# Side-chain substitutions in a minibinder against a GIY-YIG nuclease family protein

The target, a GIY-YIG nuclease family protein from Bacteroidota, presents a chemically mixed surface of helices, strands and loops. Aromatic and aliphatic side chains lie among charged ones, so a binder has to cover nonpolar patches while accommodating the polar groups beside them.

Target sequence: MNCCYIIYSSKLKKFYTGITQENVENRIAMHNTSGYGNHYTSQGDDWTLFVVINCVSLSQAMKIEKHIKSMKSAQYIKNLQKYSEMRAKLLERYR

Starting binder, a helical design of 94 residues: NDQEEFDLIVDRLRDIVEELQDRAEDMSPRHRRRFRRLLRVYRRLMRRARRRPADAEERREFVQLIYKLDDLRVSALGDLKSRDEREQEAQQQQ

Predicted starting complex, target first:
Amino acid sequence: MNCCYIIYSSKLKKFYTGITQENVENRIAMHNTSGYGNHYTSQGDDWTLFVVINCVSLSQAMKIEKHIKSMKSAQYIKNLQKYSEMRAKLLERYR
Amino acid sequence: NDQEEFDLIVDRLRDIVEELQDRAEDMSPRHRRRFRRLLRVYRRLMRRARRRPADAEERREFVQLIYKLDDLRVSALGDLKSRDEREQEAQQQQ
Repeated sequence: MNCCYIIYSSKLKKFYTGITQENVENRIAMHNTSGYGNHYTSQGDDWTLFVVINCVSLSQAMKIEKHIKSMKSAQYIKNLQKYSEMRAKLLERYR
Repeated sequence: NDQEEFDLIVDRLRDIVEELQDRAEDMSPRHRRRFRRLLRVYRRLMRRARRRPADAEERREFVQLIYKLDDLRVSALGDLKSRDEREQEAQQQQ
């Protein structure tokens, strides 16, 4: 129940990388509603899941998240979605 | 180990706070007010952590604050795009 996830908004043309110990779909729903009722007319309410990396611990998820953010690269994120071996290598590196 | 994980949690929380502080001027007034409230919680938790080791309940409080700040960060992304768009539109009118 630990993951690093990446969501995308086509409206904003932006990725966001996060971590959670709860169901990732619940986290996306919270992002789309700004988490607290109808504050919700925000510009970013079209977030969808782009990548999920299931981890064995919160520590692993946070380390992978930090690595992904450090790359500062949309192309790296697109490659992570495309190539499962890249995700597998991250899981092994931060085991 | 539990201490290594807590250090990661603290680092992650500090990172999102610093990011939001750097962008606070660009947030809407509503998002800035929400940030200021969460920042008070952050400061309180960090002071407690300096005085004594965090127990399991306090560690959960840190993680919950990460979620709330991440929610704010995502919500505020729209503010930043609208500002960029307005600046581009102003340049086009000149």

All structures and binding effects here are computational estimates that only experiments could confirm. Each mutant is built from and compared with the working design, the best so far. Residues belong to the binder unless labelled as the target's.

## L39K, V41T and K81A

L39 and V41, in helix 2, make no lasting target contact. K81, in helix 3, hydrogen-bonds to the backbone of target K11 and lies against target L12. In this binder, the three substitutions are predicted to reduce binding.

K39 and T41 remain off the interface, and A81 only grazes target K14. Either the lost lysine contacts or a less stable helix 2 could be responsible. The starting design stays.

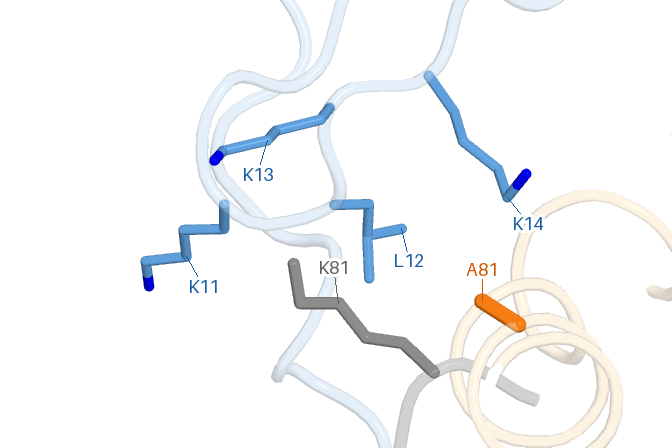
K81A near target K11, L12, K13 and K14, with the old side chain gray, the new one orange and target residues blue. In every panel, a dashed line is a polar contact in that particular model; a bond that most other predictions lack is treated as absent in the text.

## L77M

L77, in helix 3, rests against target W47. Once L77M is introduced, the design becomes a tighter binder in the model.

M77 keeps that contact and adds target K14 and Y16. Its longer, flexible side chain probably reaches more of this strand surface than branched leucine can. L77M enters the working design.

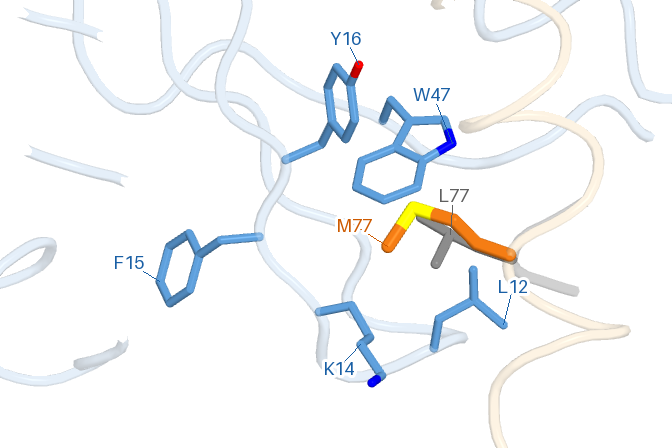
L77M with target L12, K14, F15, Y16 and W47.

## L8M

L8, in helix 1, sits against target S59, M62 and K63. There is reason to expect that L8M makes binding neither stronger nor weaker.

Methionine covers the same three residues, suggesting that either side chain fills the space. Elsewhere, a few contacts form, while the salt bridge from E4 to target K63 disappears. L8 stays.

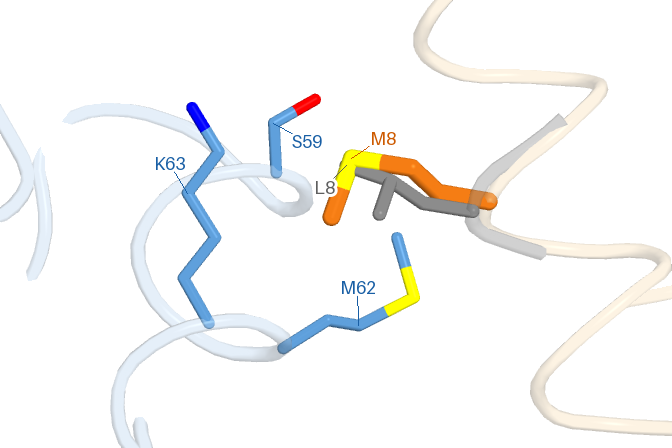
L8M with target S59, M62 and K63.

## E5F, S75H and M77V

E5, in helix 1, hydrogen-bonds to the side chain and backbone of target S59. In helix 3, S75 skims target S34 and G35, and M77 contacts target K14, Y16 and W47. In silico, this combination should greatly lower affinity.

F5 lies against target L58 and S59 without hydrogen bonding. H75 meets target H31 and bonds to the target's T33 backbone, while V77 touches target L12 and K14 but neither aromatic ring. D71 also loses its salt bridge to target R27. Any of these losses could contribute, and the mutant is dropped.

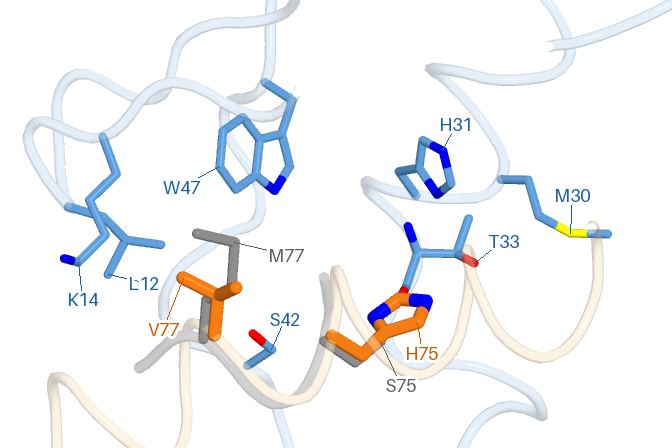
M77V and S75H with target L12, K14, M30, H31, T33, S42 and W47.

## D70P

D70, in helix 3, touches and hydrogen-bonds to target Y16, close to the like-charged target E65. With D70P, the modelled association seems to deteriorate sharply.

P70 scarcely reaches target Y16, and M77 loses that ring too. Proline cannot supply the hydrogen bond and lacks the backbone NH a helix needs, so lost bonding and helix distortion are both plausible causes. D70 is kept.

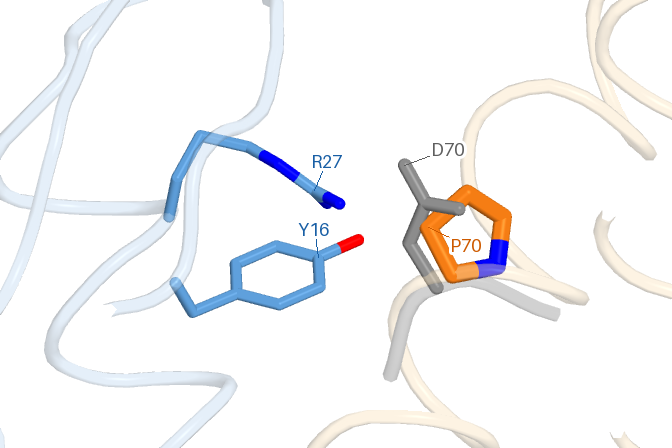
D70P with target Y16 and R27.

## S75A

S75 makes only glancing contact with target loop residues S34 and G35. In this binder, S75A is predicted to leave binding about the same.

A75 settles against target S34, and the serine hydroxyl appears dispensable. The working design is unchanged.

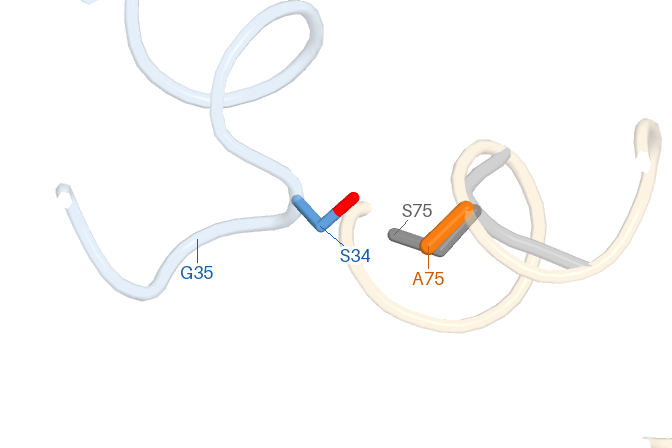
S75A with target S34 and G35.

## I16S, M77L and G78R

I16, in helix 1, has no persistent target contact. M77 spans target K14, Y16 and W47, and neighboring G78 just brushes target L12. Once these substitutions are introduced, the design is expected to be neither a tighter nor a weaker binder.

S16 stays off the interface, and L77 retreats to target W47 alone. R78 forms a salt bridge with target D45 and a hydrogen bond to target S34, which may offset the loss of methionine. None is carried forward.

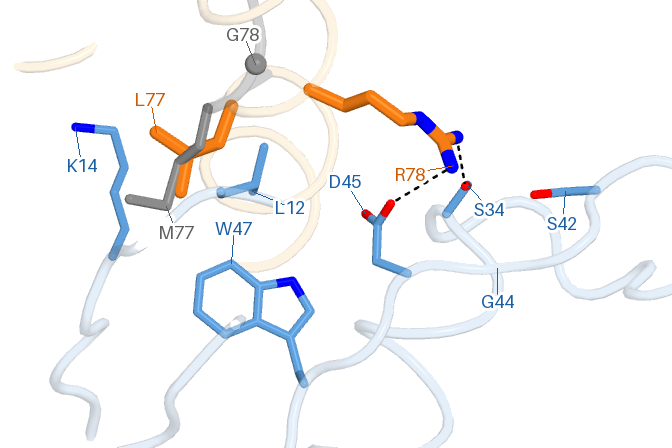
M77L and G78R with target L12, K14, S34, S42, G44, D45 and W47.

## S75Q

The substitution again replaces S75, at the fringe of target S34 and G35. There is reason to expect that S75Q leaves binding essentially unchanged.

Q75 hydrogen-bonds to the backbone of target M30 and T33. These bonds may only repay the cost of displacing water and ordering a flexible side chain. Serine remains.

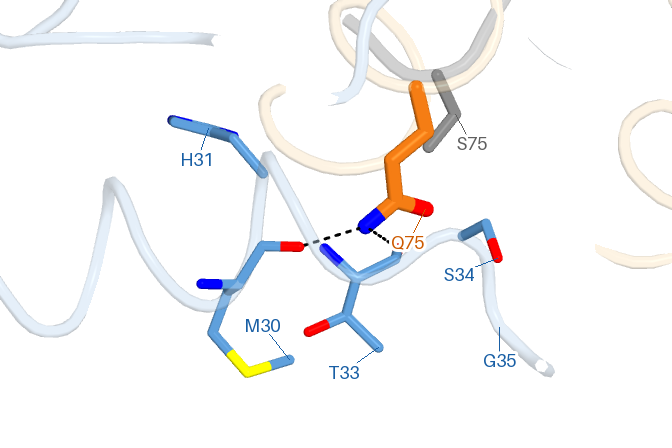
S75Q with target M30, H31, T33, S34 and G35.

## I9T

I9, in helix 1, contacts target L58 and M62. In silico, I9T should not appreciably alter affinity.

The smaller T9 hardly reaches target M62, but E5 and V63 now meet target L58, perhaps compensating. The substitution is not adopted.

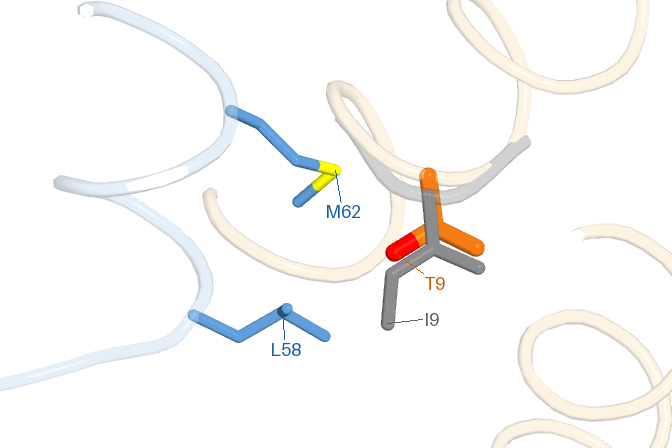
I9T with target L58 and M62.

## E5K

E5 accepts hydrogen bonds from the side chain and backbone of target S59. With E5K, the predicted association seems to deteriorate severely.

The model finds no reliable bound arrangement, so new contacts cannot be assigned. Lysine cannot accept those bonds, and its positive charge may be unwelcome near the start of a target helix, where backbone NH groups are exposed. E5 stays.

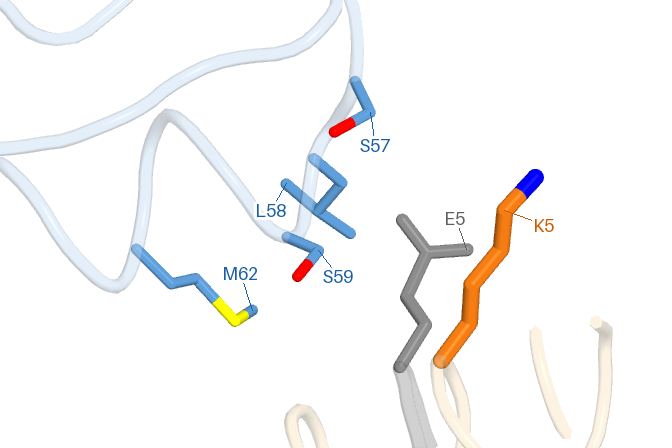
E5K with target S57, L58, S59 and M62.

## I9L

Leucine replaces its isomer I9, which lies against target L58 and M62. In this binder, I9L has no clear effect on computed binding.

L9 touches only target M62, while Y67 gains a hydrogen bond to target T20. As with threonine, the position seems tolerant. I9 remains in the working design.

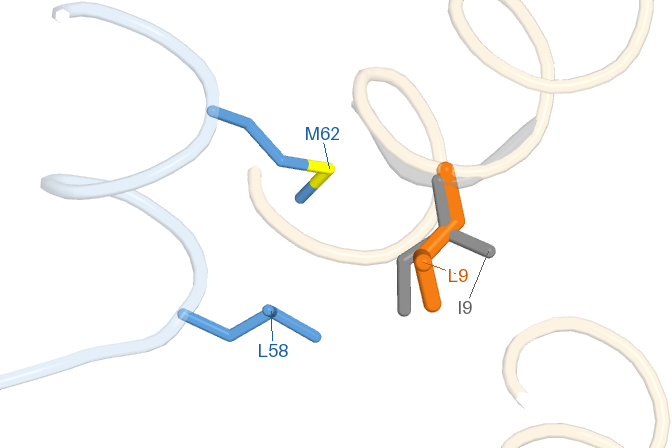
I9L with target L58 and M62.

## R12I

R12, in helix 1, lies along target M62 and E65 and forms a salt bridge with the latter, despite the nearby positive charge of target K69. Once R12I is introduced, the design is predicted to become a much weaker binder.

I12 retains only target M62. Losing the salt bridge is the likely cause, and it may leave target E65 facing D70 without a balancing charge. R12 is retained.

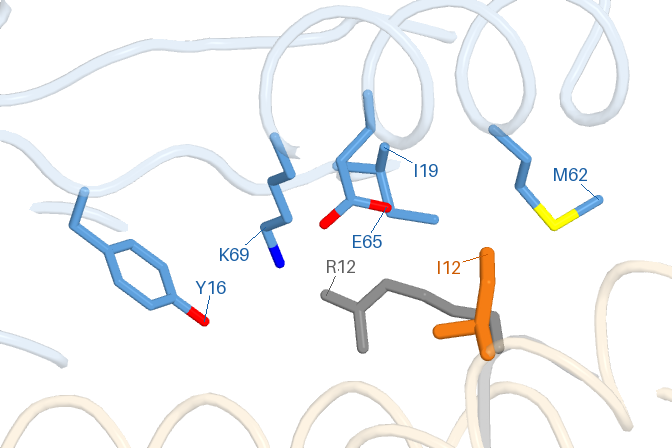
R12I with target Y16, I19, M62, E65 and K69.

## E4D, E5Q and L8V

In helix 1, E4 pairs with target K63, E5 hydrogen-bonds to target S59, and L8 covers target S59, M62 and K63. There is reason to expect that these substitutions together make binding far weaker.

D4 and Q5 hold no stable contacts, and V8 no longer reaches target K63. A new salt bridge from D15 to target K66 apparently cannot compensate. Each change is conservative, but together they probably remove needed reach and charge. The mutant is set aside.

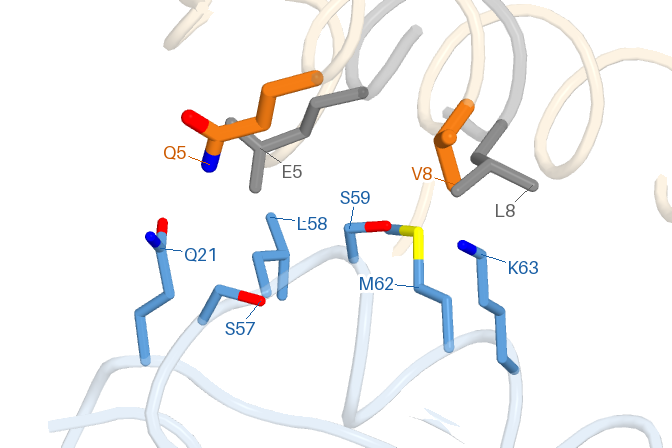
L8V and E5Q with target Q21, S57, L58, S59, M62 and K63.

## I9L, R23A and V74T

I9 contacts target L58 and M62, while R23, also in helix 1, has no regular partner on the target. V74, in helix 3, nestles among target Y16, H31 and W47. In silico, this combination should raise affinity.

L9 keeps both contacts, and A23 makes none. T74, similar in shape to valine, preserves all three and adds a hydrogen bond to target H31. Elsewhere, Y67 bonds to target T20 and D71 meets target M30, though M77 loses target Y16. The threonine hydroxyl is a plausible contributor, since I9L alone changes little, but V74T is not tested separately. All three join the working design.

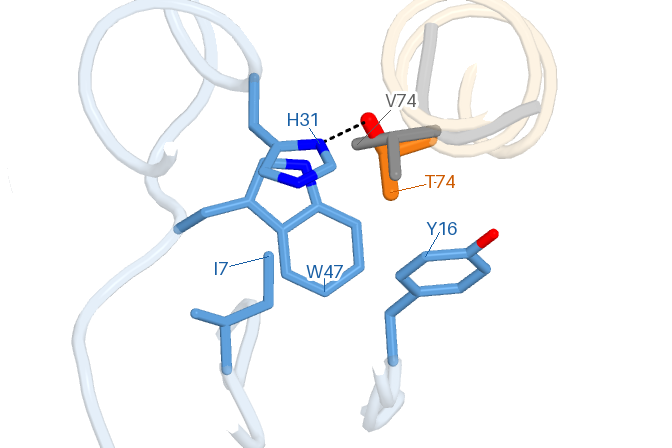
V74T with target I7, Y16, H31 and W47.

## D11E, D71V and G78R

D11, in helix 1, lacks a steady partner on the target. In helix 3, D71 pairs with target R27 and touches target M30, and G78 grazes target L12. With these substitutions, the modelled association seems to hold.

E11 and R78 form salt bridges with target K66 and D45, respectively. V71 trades its salt bridge for packing against target M30, H31 and S34. Gains and losses may cancel, and none of the three is kept.

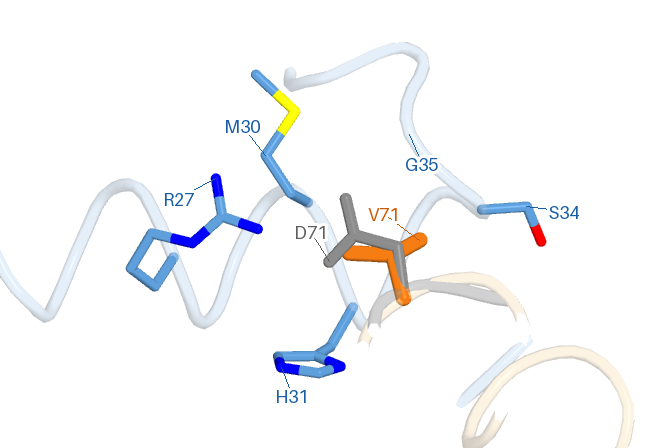
D71V with target R27, M30, H31, S34 and G35.

## K81A

K81 still bonds to the backbone of target K11 and rests on target L12. In this binder, K81A is predicted to make little difference to binding.

A81 keeps only faint contact with target L12, so the lysine's contacts seem expendable. This points to L39K or V41T in the first mutant, although the background has since changed. K81 stays.

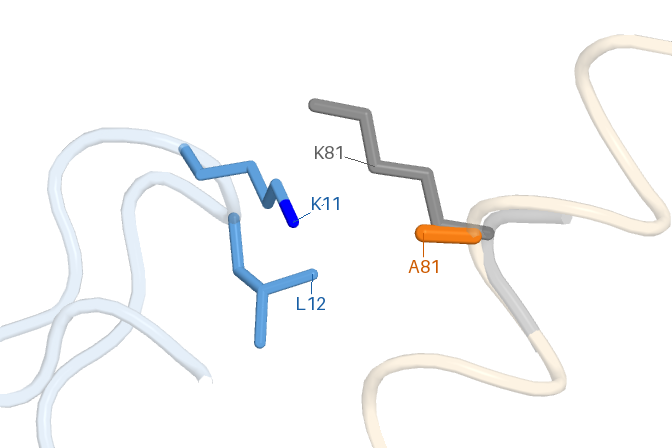
K81A with target K11 and L12.

## E85A

E85, in helix 3, makes no sustained target contact. Once E85A is introduced, the design is expected to bind neither more tightly nor more weakly.

A85 is also off the interface, which probably explains the result. The working design is unchanged.

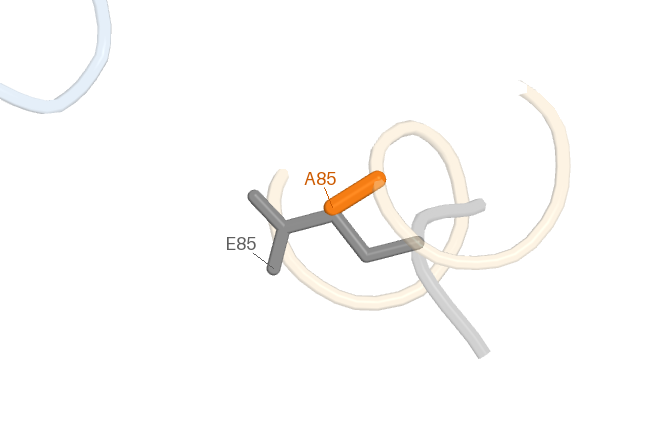
E85A, with no target residue close enough to be drawn.

## What the target wants from a binder

The best design overall carries I9L, R23A, V74T and L77M. It is predicted to bind better than the starting design, with a confidently modelled interface.

Final sequence: NDQEEFDLLVDRLRDIVEELQDAAEDMSPRHRRRFRRLLRVYRRLMRRARRRPADAEERREFVQLIYKLDDLRTSAMGDLKSRDEREQEAQQQQ

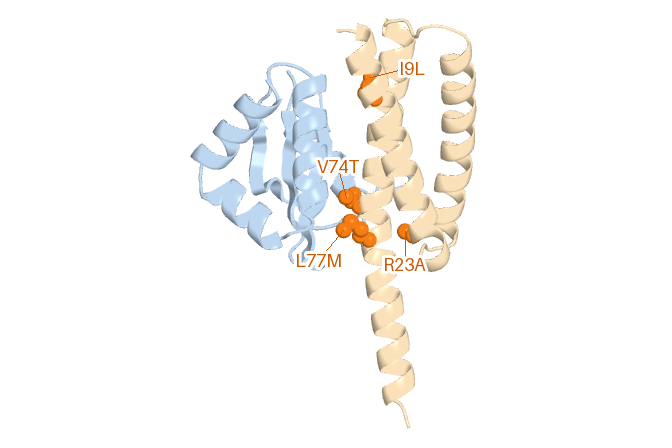
The final complex, with the target pale blue, the binder pale orange and side chains that differ from the start as orange spheres.

On helix 1, the predictions favor glutamate at 5 to hydrogen-bond with target S59, and arginine at 12 to pair with target E65. Between them, leucine or methionine at 8 covers target S59, M62 and K63.

On helix 3, they favor aspartate at 70 against target Y16, and methionine at 77 reaching target K14 and W47. Threonine at 74 fits among target Y16, H31 and W47, though its benefit is predicted only in combination. Y67 contacts target T20, Q21 and R27 but is never varied, so its importance is untested.

Positions 9, 75, 81 and 85 tolerate the single substitutions tried, and extra hydrogen bonds or salt bridges do not reliably improve predicted binding. The predictions argue against reversing the charge at 5, replacing the arginine at 12 with a nonpolar side chain, placing proline at 70, or trimming reach and charge across 4, 5 and 8 together.